Side-chain swaps in a nanobody designed against ribosomal protein uL29

The target was large ribosomal subunit protein uL29 from Thermoprotei: MKADEIRKMNVEERLKKLEELRLELAKLRLQAKMGLLKDTARVKNIRRDIARILTVMNEERRKVKVKT

The starting nanobody was: EVQLVESGGGVVQPGGSLRLSCAASGFTIRYANMYWYRQAAGIERELIASIEFDGDTDYADSVKGRFTISRDNSENTMYLQMNSLRAEDTGLYYCVKVDYYGNSGGEFILEKHWGQGTLVTVSS

Structure prediction before any mutation:
């Protein structure tokens, strides 16, 4: 998921996506703890996407504060 | 459609308290950034309090320590508790939803959705 895609989402869309990714991450971490996870790269990719969403939201929050 | 309905305004003595409510519909307040603005006669609208999607709050210096913004996600409602009211707090109080996103051209868009306002009068 690229930063440009995230920037086109509104606040609600980003938060729903973040919630979805966090739930998926929790499921994959449980699978890994039980020795059942085969695709470890998926965990890394989800963590990266979560970090990107949070970075974009924080960056834009600063812009909103300047403009208000 | 986004709708914001303020209530709780009225006439109050200096030093008194009021609690304003903002009932939201057409969106989920949990996923929104919500602000209170006020406008006194002859003055531009002033941002006085904000509560972000993550619960982070901020206040104008003029109201810090006297006003408290909060929300109840289960009631889809935002509040402004106003204590130690002063004559200069008189004005029309607006509930505002603030949203932002980039358009297809990469432009940063900030959208404000305003309620009708509720009148607060502080008089001796």
């Amino acid at each position: 998921m690229k930063a440009d895609e995230i920037r086109k989402m509104n606040v609600e869309e980003r938060l729903k996506k973040l919630e979805e990714l966090r739930l998926e991450l929790a499921k994959l971490r449980l699978q890994a703890k039980m020795g059942l996870l085969k695709d470890t790269a998926r965990v890394k990719n989800i963590r990266r996407d979560i970090a990107r969403i949070l970075t974009v939201m924080n960056e834009e929050r600063r812009k909103v504060k300047v403009k208000t | 459609e986004v709708q914001l309905v303020e209530s709780g305004g009225g006439v109050v003595q200096p030093g008194g308290s009021l609690r304003l409510s903002c009932a939201a519909s057409g969106f989920t307040i949990r996923y929104a950034n919500m602000y209170w603005y006020r406008q006194a006669a002859g003055i531009e609208r002033e941002l006085i309090a904000s509560i972000e999607f993550d619960g982070d709050t901020d206040y104008a210096d003029s109201v810090k320590g006297r006003f408290t913004i909060s929300r109840d996600n289960s009631e889809n409602t935002m509040y402004l508790q106003m204590n130690s009211l002063r004559a200069e707090d008189t004005g029309l109080y607006y509930c505002v939803k603030v949203d932002y996103y980039g358009n297809s051209g990469g432009e940063f868009i900030l959208e404000k959705h305003w309620g009708q306002g509720t009148l607060v009068t502080v008089s001796s």

The site was mostly helical. It offered the target's hydrophobic Val11, Leu15, Met57 and Val64 among charged residues such as Glu19, Glu60, Arg61 and Lys63, with Asn10 and Thr68 in loops. Numbering runs sequentially along each chain and follows no antibody scheme, and every swap is in the nanobody. All structures were modelled, and the effects on binding were computed from those models rather than measured.

The first design was Phe108Glu in CDR3, where the phenylalanine had rested against target Glu60, Lys63 and Lys67. The result was a large predicted loss, and the nanobody could not be placed reliably. Two nearby lysines might seem to invite an acid, but the ring was probably using their hydrocarbon stems, and a carboxylate could also be repelled by target Glu60.

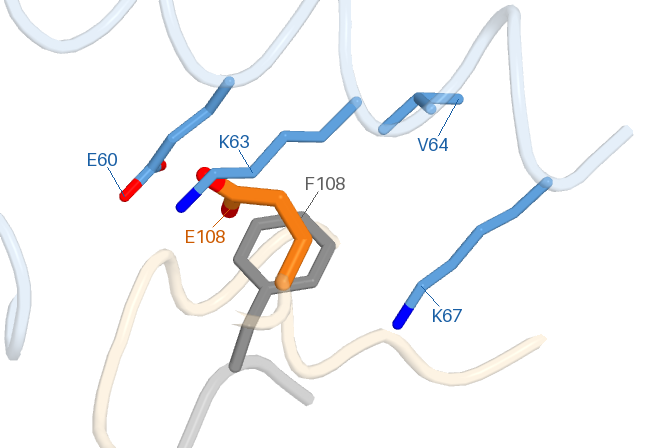
Phe108Glu overlaid on the earlier pose, with the old side chain gray, the new one orange, and target Glu60, Lys63, Val64 and Lys67 blue. In every panel, a dashed line is a polar contact in that particular model; only those that persist from model to model count as bonds in the text.

Asp54Gly+Phe108Tyr changed the same ring along with a CDR2 aspartate that formed a salt bridge to target Arg61. Predicted binding was much weaker than for the start, with no dependable pose. Losing the charge pair and adding a hydroxyl could each have hurt, and this design could not separate them.

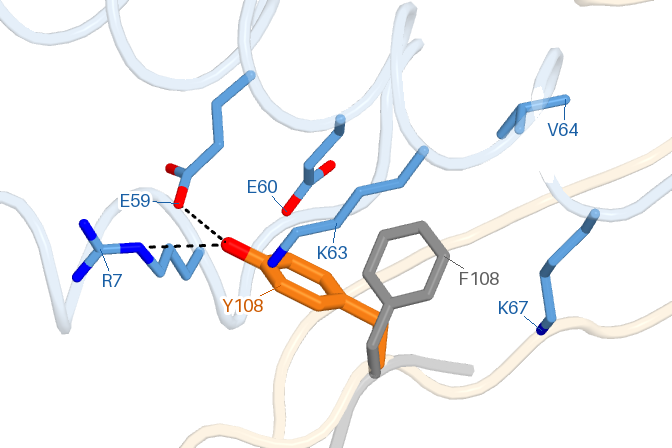
Phe108Tyr with target Arg7, Glu60, Lys63, Val64 and Lys67.

Glu52Trp replaced a CDR2 glutamate that lay against target Arg61. The calculation favored it, and it became the best design so far. The tryptophan also lay against that arginine, but the nanobody shifted. Its Asn33 and Tyr35 gained hydrogen bonds to target Glu60, while its Tyr35 left target Thr68, its Phe53 left target Arg61, and its Asp99 lost a hydrogen bond to target Asn10. A broad indole is a good partner for arginine's flat, charged end, which may explain the gain, though the shift could also have contributed.

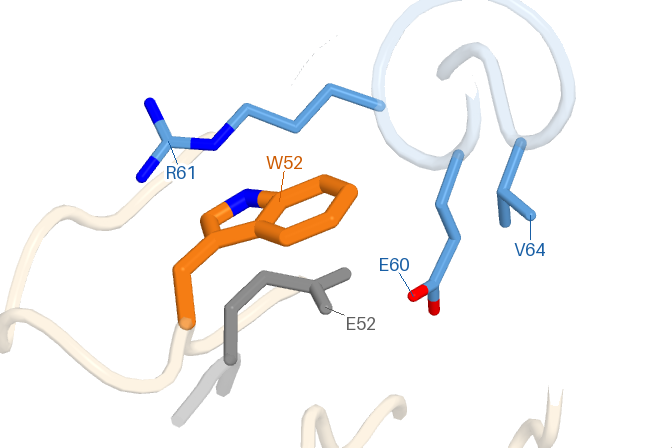
Glu52Trp with target Glu60, Arg61 and Val64.

Trp52Val then put a small branched side chain in place of that indole on target Arg61. Relative to the tryptophan design this was a large predicted loss, and the binding geometry was uncertain. Hydrophobicity alone was apparently not enough, and the position seemed to need reach or a broad face.

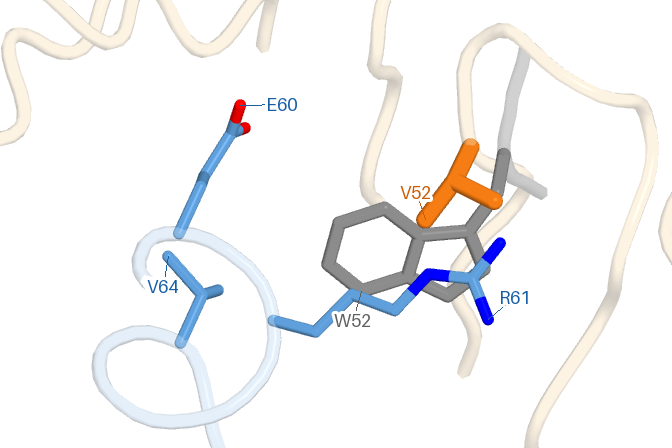
Trp52Val overlaid on the earlier pose, with target Glu60, Arg61 and Val64.

With Trp52 retained, the next design was Asp56Gly+Tyr101Arg. The CDR2 aspartate had paired with target Arg61, while the CDR3 tyrosine only grazed the target's Arg7 to Asn10 stretch and Arg14. Predicted binding was weaker, and no trustworthy pose emerged. Either removing the salt bridge or bringing arginine toward an already basic patch could have been responsible.

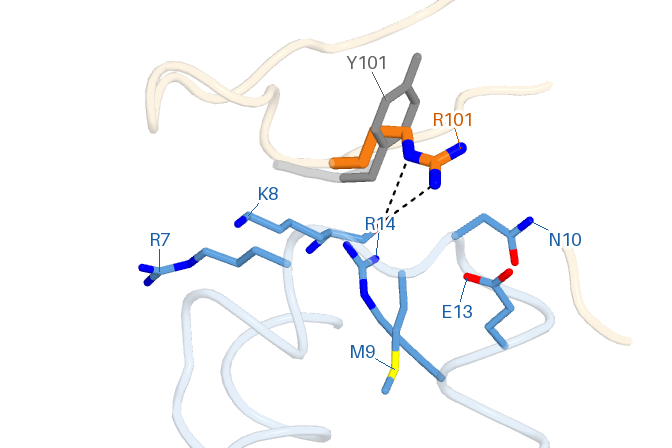
Tyr101Arg with target Arg7, Lys8, Met9, Asn10, Glu13 and Arg14.

Val98Tyr enlarged a residue at the start of CDR3 that touched target Glu60. It was strongly disfavored by the calculation. There was no reliable structure to inspect, but a space that suited valine may simply have been too tight for a phenol ring.

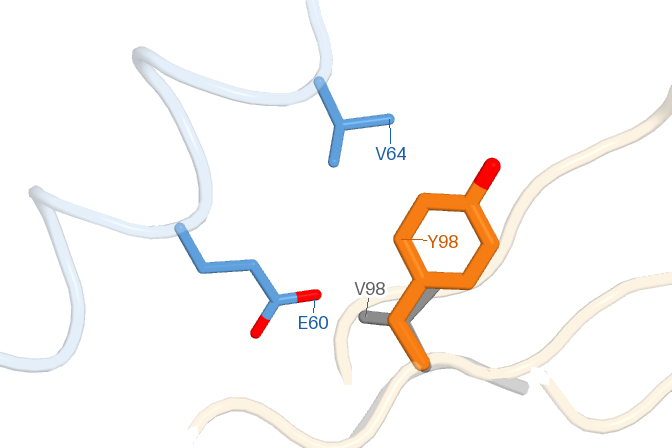
Val98Tyr with target Glu60 and Val64.

Phe108Tyr was next tried alone on the Trp52 design, where the phenylalanine sat against target Arg7 and Val56. It gave a predicted loss. Tyrosine kept both contacts, and the backbone of nanobody Asn103 even gained a hydrogen bond to target Arg7, so the contacts did not explain the result. One possibility is the cost of stripping water from a hydroxyl that found no partner.

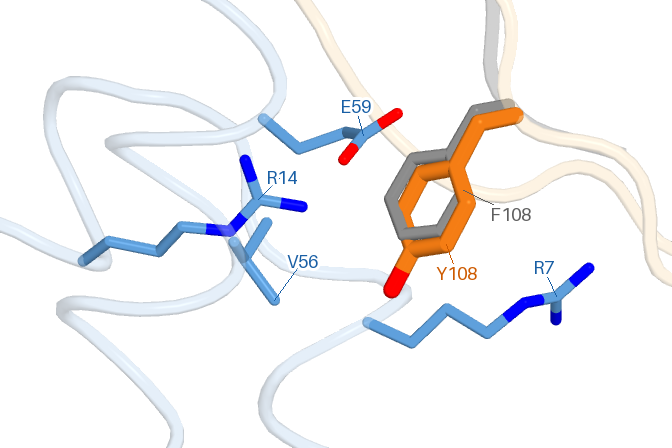
Phe108Tyr with target Arg7, Arg14, Val56 and Glu59.

Tyr31Asp changed a CDR1 tyrosine that stretched across target Glu12, Leu15, Lys16 and Glu19 and hydrogen-bonded to the last of these. Predicted binding became much weaker, and the model could not settle on a placement. Aspartate was probably too short and polar to cover the leucine, and it would have brought negative charge close to two glutamates.

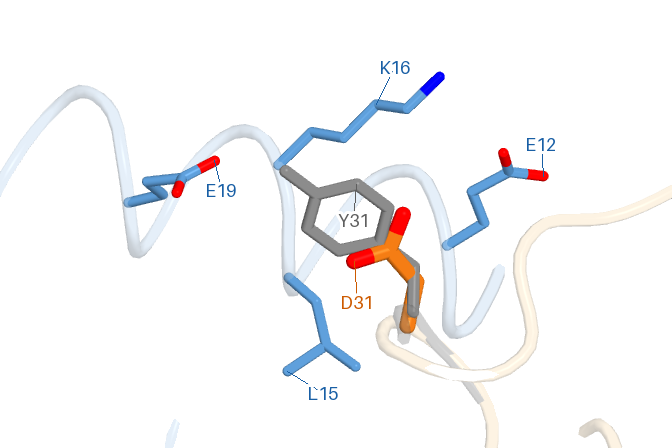
Tyr31Asp overlaid on the earlier pose, with target Glu12, Leu15, Lys16 and Glu19.

Ser50Arg+Phe53Leu altered two CDR2 residues. The serine had only brushed target Val66, whereas the phenylalanine covered a hydrophobic patch of target Leu15, Leu54 and Met57. The pair produced a large predicted loss and no credible pose. Leucine may have covered the patch less well, or the long arginine may have crowded the interface, but neither swap was tested alone.

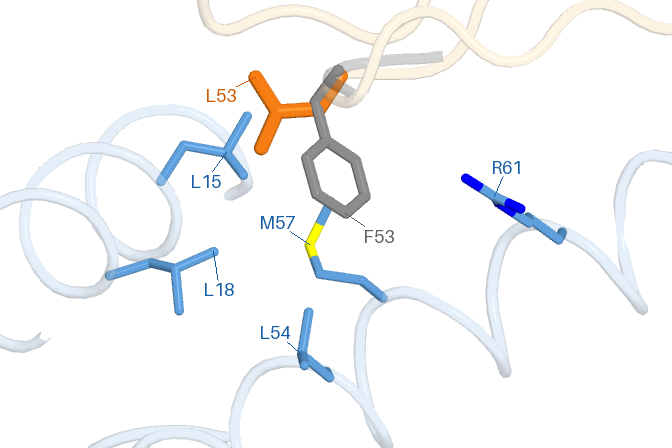
Phe53Leu overlaid on the earlier pose, with target Leu15, Leu18, Leu54, Met57 and Arg61.

Phe53Tyr added a hydroxyl to the ring on that same patch of target Leu15, Leu54 and Met57. Predicted binding was stronger, so Tyr53 joined Trp52 in the best design so far. The tyrosine stayed on target Leu15 and Met57, lost target Leu54 and made no new contact in this model, which left the gain unexplained. A ring with a polar tip might suit a hydrophobic patch bordered by charged residues.

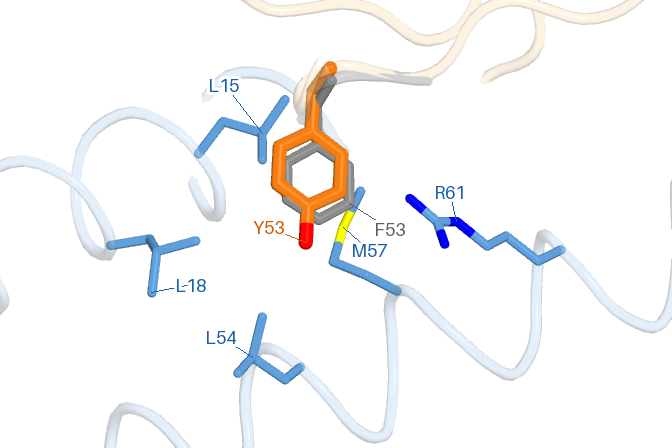
Phe53Tyr with target Leu15, Leu18, Leu54, Met57 and Arg61.

Tyr100Lys changed a CDR3 residue that touched target Val56, Glu59, Glu60 and Lys63. It also hydrogen-bonded to target Glu59 and, through its backbone, to target Arg14. The calculation strongly disfavored the swap and left the pose unresolved. Lysine could in principle have paired with the glutamates, but a thin, flexible chain was probably a poor substitute for the ring's packing surface.

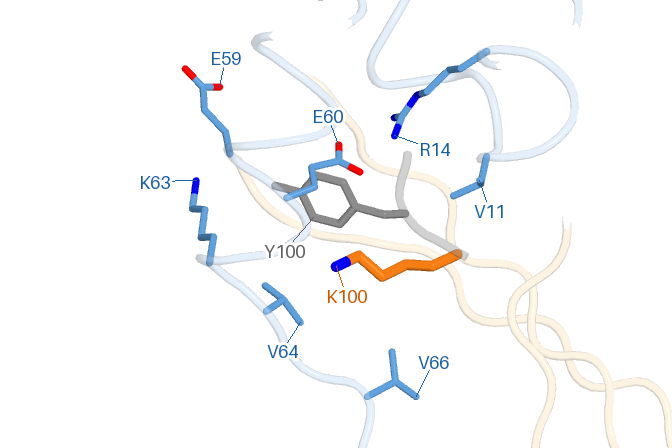
Tyr100Lys with target Val11, Arg14, Glu59, Glu60, Lys63 and Val64.

Phe108Tyr was also made in the design carrying Trp52 and Tyr53, with the phenylalanine still against target Arg7 and Val56. Predicted binding was weaker. This time the tyrosine moved to target Lys63. Nanobody Tyr100 picked up target Val11 but lost its hydrogen bonds to target Arg14 and Glu59, and nanobody Asn33 lost its bond to target Glu60. Since the swap was disfavored in two different arrangements, the hydroxyl itself was a likelier cause than any one lost bond.

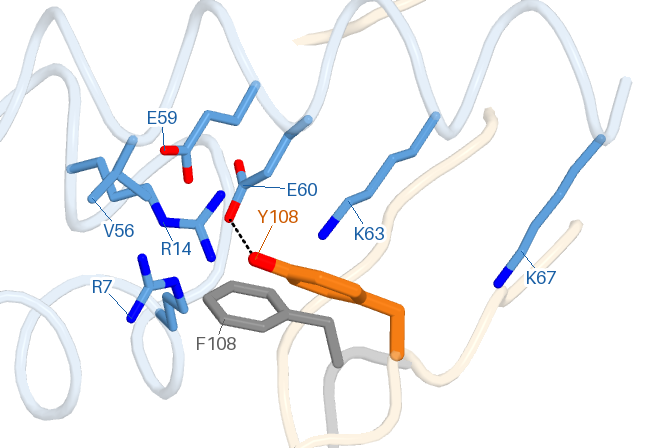
Phe108Tyr with target Arg7, Arg14, Val56, Glu59, Glu60 and Lys63.

Tyr101Trp+Gly102Ser changed neighbors in CDR3. The tyrosine had made only glancing contact around target Asn10, and the glycine shared a backbone-to-backbone hydrogen bond with target Arg7. This was a large predicted gain, and both swaps were carried into the best design so far. The tryptophan settled against target Asn10, while the serine kept the backbone bond and added packing on target Arg7.

Elsewhere in the nanobody, Asp99 regained its hydrogen bond to target Asn10, Val98 reached target Thr68, and framework Tyr37 bonded to that threonine's backbone. Hydrogen bonds from nanobody Asn33 to target Glu60, and from nanobody Tyr100 to target Arg14 and Glu59, disappeared. A closer fit of the loop probably outweighed those losses, though the credit here belonged to the pair.

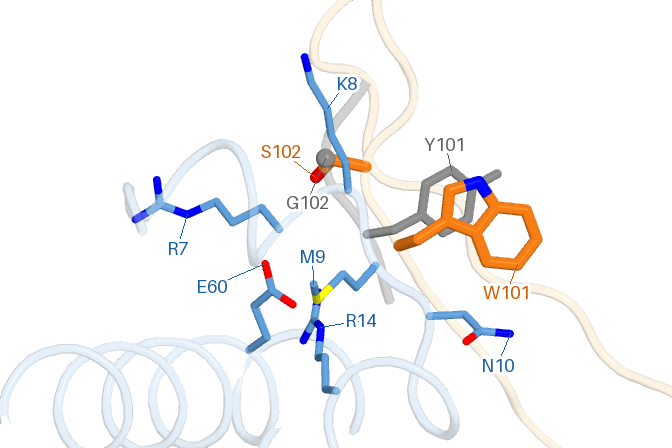
Tyr101Trp+Gly102Ser with target Arg7, Lys8, Met9, Asn10, Arg14 and Glu60.

Asp99His replaced a CDR3 aspartate that sat against target Asn10 and Val11, hydrogen-bonding to the asparagine and to the valine's backbone. It was disfavored by the calculation. Histidine still touched the asparagine but made neither bond. Nanobody Tyr53 gained contact with target Val11, but nanobody Tyr35 lost its hydrogen bond to target Thr68, and nanobody Asp56 lost its salt bridge to target Lys65. A carboxylate is a good acceptor for an exposed backbone NH near the start of a helix, a role the bulkier imidazole apparently could not fill.

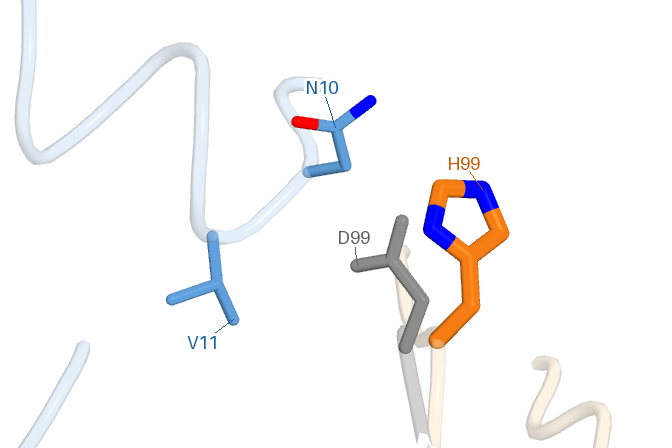
Asp99His with target Asn10 and Val11.

Tyr35Leu changed a CDR1 tyrosine that both touched and hydrogen-bonded to Thr68, at the end of the target chain. A predicted loss followed. Leucine kept the contact without the bond, while nanobody Val98 and Leu110 lost that threonine and nanobody Phe108 lost target Lys67. A new salt bridge from nanobody Asp58 to target Lys65 did not compensate. The tyrosine probably helped hold the target's tail where other residues could reach it.

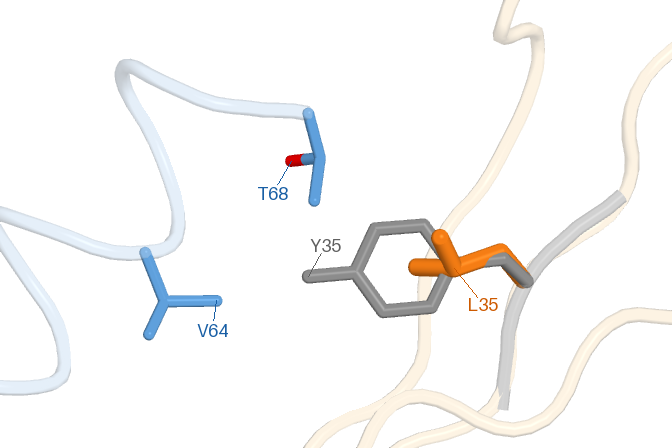
Tyr35Leu with target Val64 and Thr68.

Tyr100Phe removed the hydroxyl from a CDR3 ring that now lay on target Val11, Glu60 and Val64. Predicted binding was essentially unchanged, and the tyrosine was retained. Phenylalanine kept both valines and exchanged the glutamate for target Arg14 and Met57. Nanobody Asp58 gained a salt bridge to target Lys65 as nanobody Trp52 lost contact with it, and nanobody Tyr35 and Tyr53 lost their hydrogen bonds to target Thr68 and Arg61, respectively. Taken with the lysine result, this suggested that the ring mattered more than its hydroxyl.

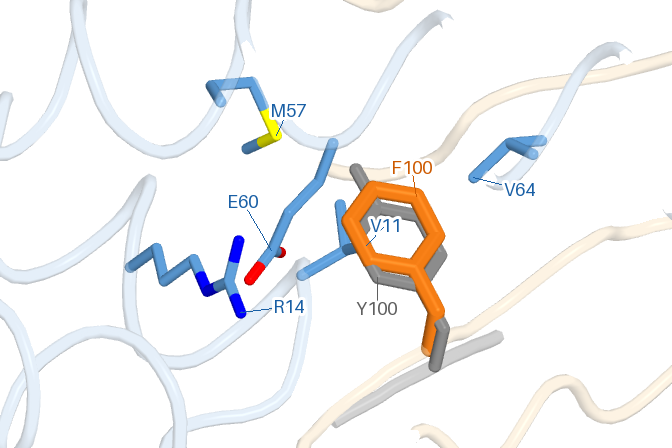
Tyr100Phe with target Val11, Arg14, Met57, Glu60 and Val64.

Leu110Phe introduced a ring where a CDR3 leucine met target Val64, Lys67 and Thr68. Predicted binding was weaker. Phenylalanine touched the same residues, but nanobody Tyr35 and Tyr37 both lost their hydrogen bonds to target Thr68. The extra bulk may have nudged the target's tail out of position.

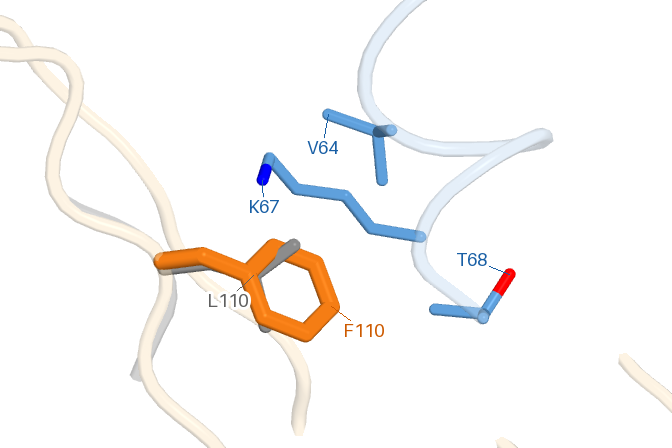
Leu110Phe with target Val64, Lys67 and Thr68.

Trp101Thr put a small polar residue in place of the CDR3 indole on target Asn10, leaving nanobody Ser102 as it was. The predicted loss was large. Threonine touched target Lys8 and Asn10, but the hydrogen bonds from nanobody Asp99 to target Asn10 and from nanobody Tyr35 to target Thr68 were gone. The serine was evidently not sufficient with threonine beside it, and the indole may have braced the loop so that the aspartate could bond.

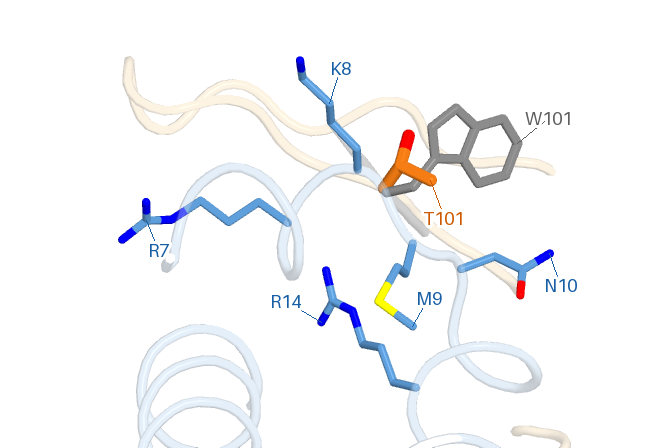
Trp101Thr with target Arg7, Lys8, Met9, Asn10 and Arg14.

The best design overall was Glu52Trp+Phe53Tyr+Tyr101Trp+Gly102Ser, with a confidently modelled interface and much stronger predicted binding than the start. Its sequence was: EVQLVESGGGVVQPGGSLRLSCAASGFTIRYANMYWYRQAAGIERELIASIWYDGDTDYADSVKGRFTISRDNSENTMYLQMNSLRAEDTGLYYCVKVDYWSNSGGEFILEKHWGQGTLVTVSS

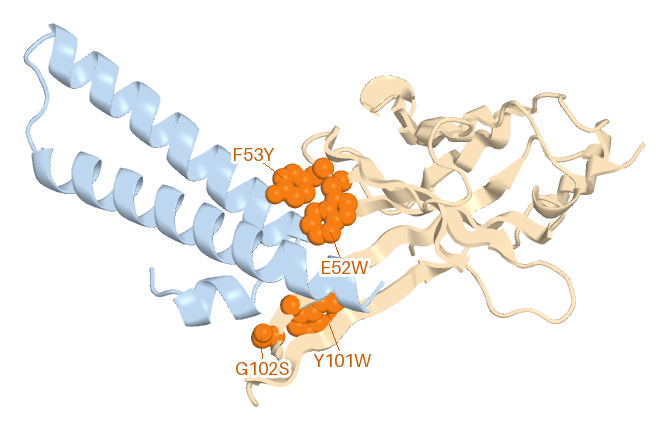
The whole final complex, with the target pale blue, the nanobody pale orange and the side chains that differ from the start as orange spheres.

Against this target, the predictions favored aromatic side chains spread over both the hydrophobic residues and the charged or polar ones around them. In the nanobody, that meant Tyr31 across target Leu15 and Glu19, Trp52 on target Arg61, Tyr53 on target Leu15 and Met57, and Trp101 on target Asn10, accompanied by Ser102 at target Arg7. Nanobody position 100 accepted tyrosine or phenylalanine against target Val11 and Val64, while position 108 preferred phenylalanine to tyrosine.

The favored design also had specific polar anchors, with nanobody Asp99 at target Asn10 and Val11, and nanobody Tyr35 and Tyr37 at target Thr68. Its Arg30 paired with target Glu19 and its Asp54 and Asp56 with target Arg61, although no swap isolated those salt bridges. The predictions argued against shrinking the nanobody's tryptophans, enlarging its Val98 or Leu110 to an aromatic, or trading its rings at 31, 100 and 108 for charges, even where an opposite charge lay close by on the target.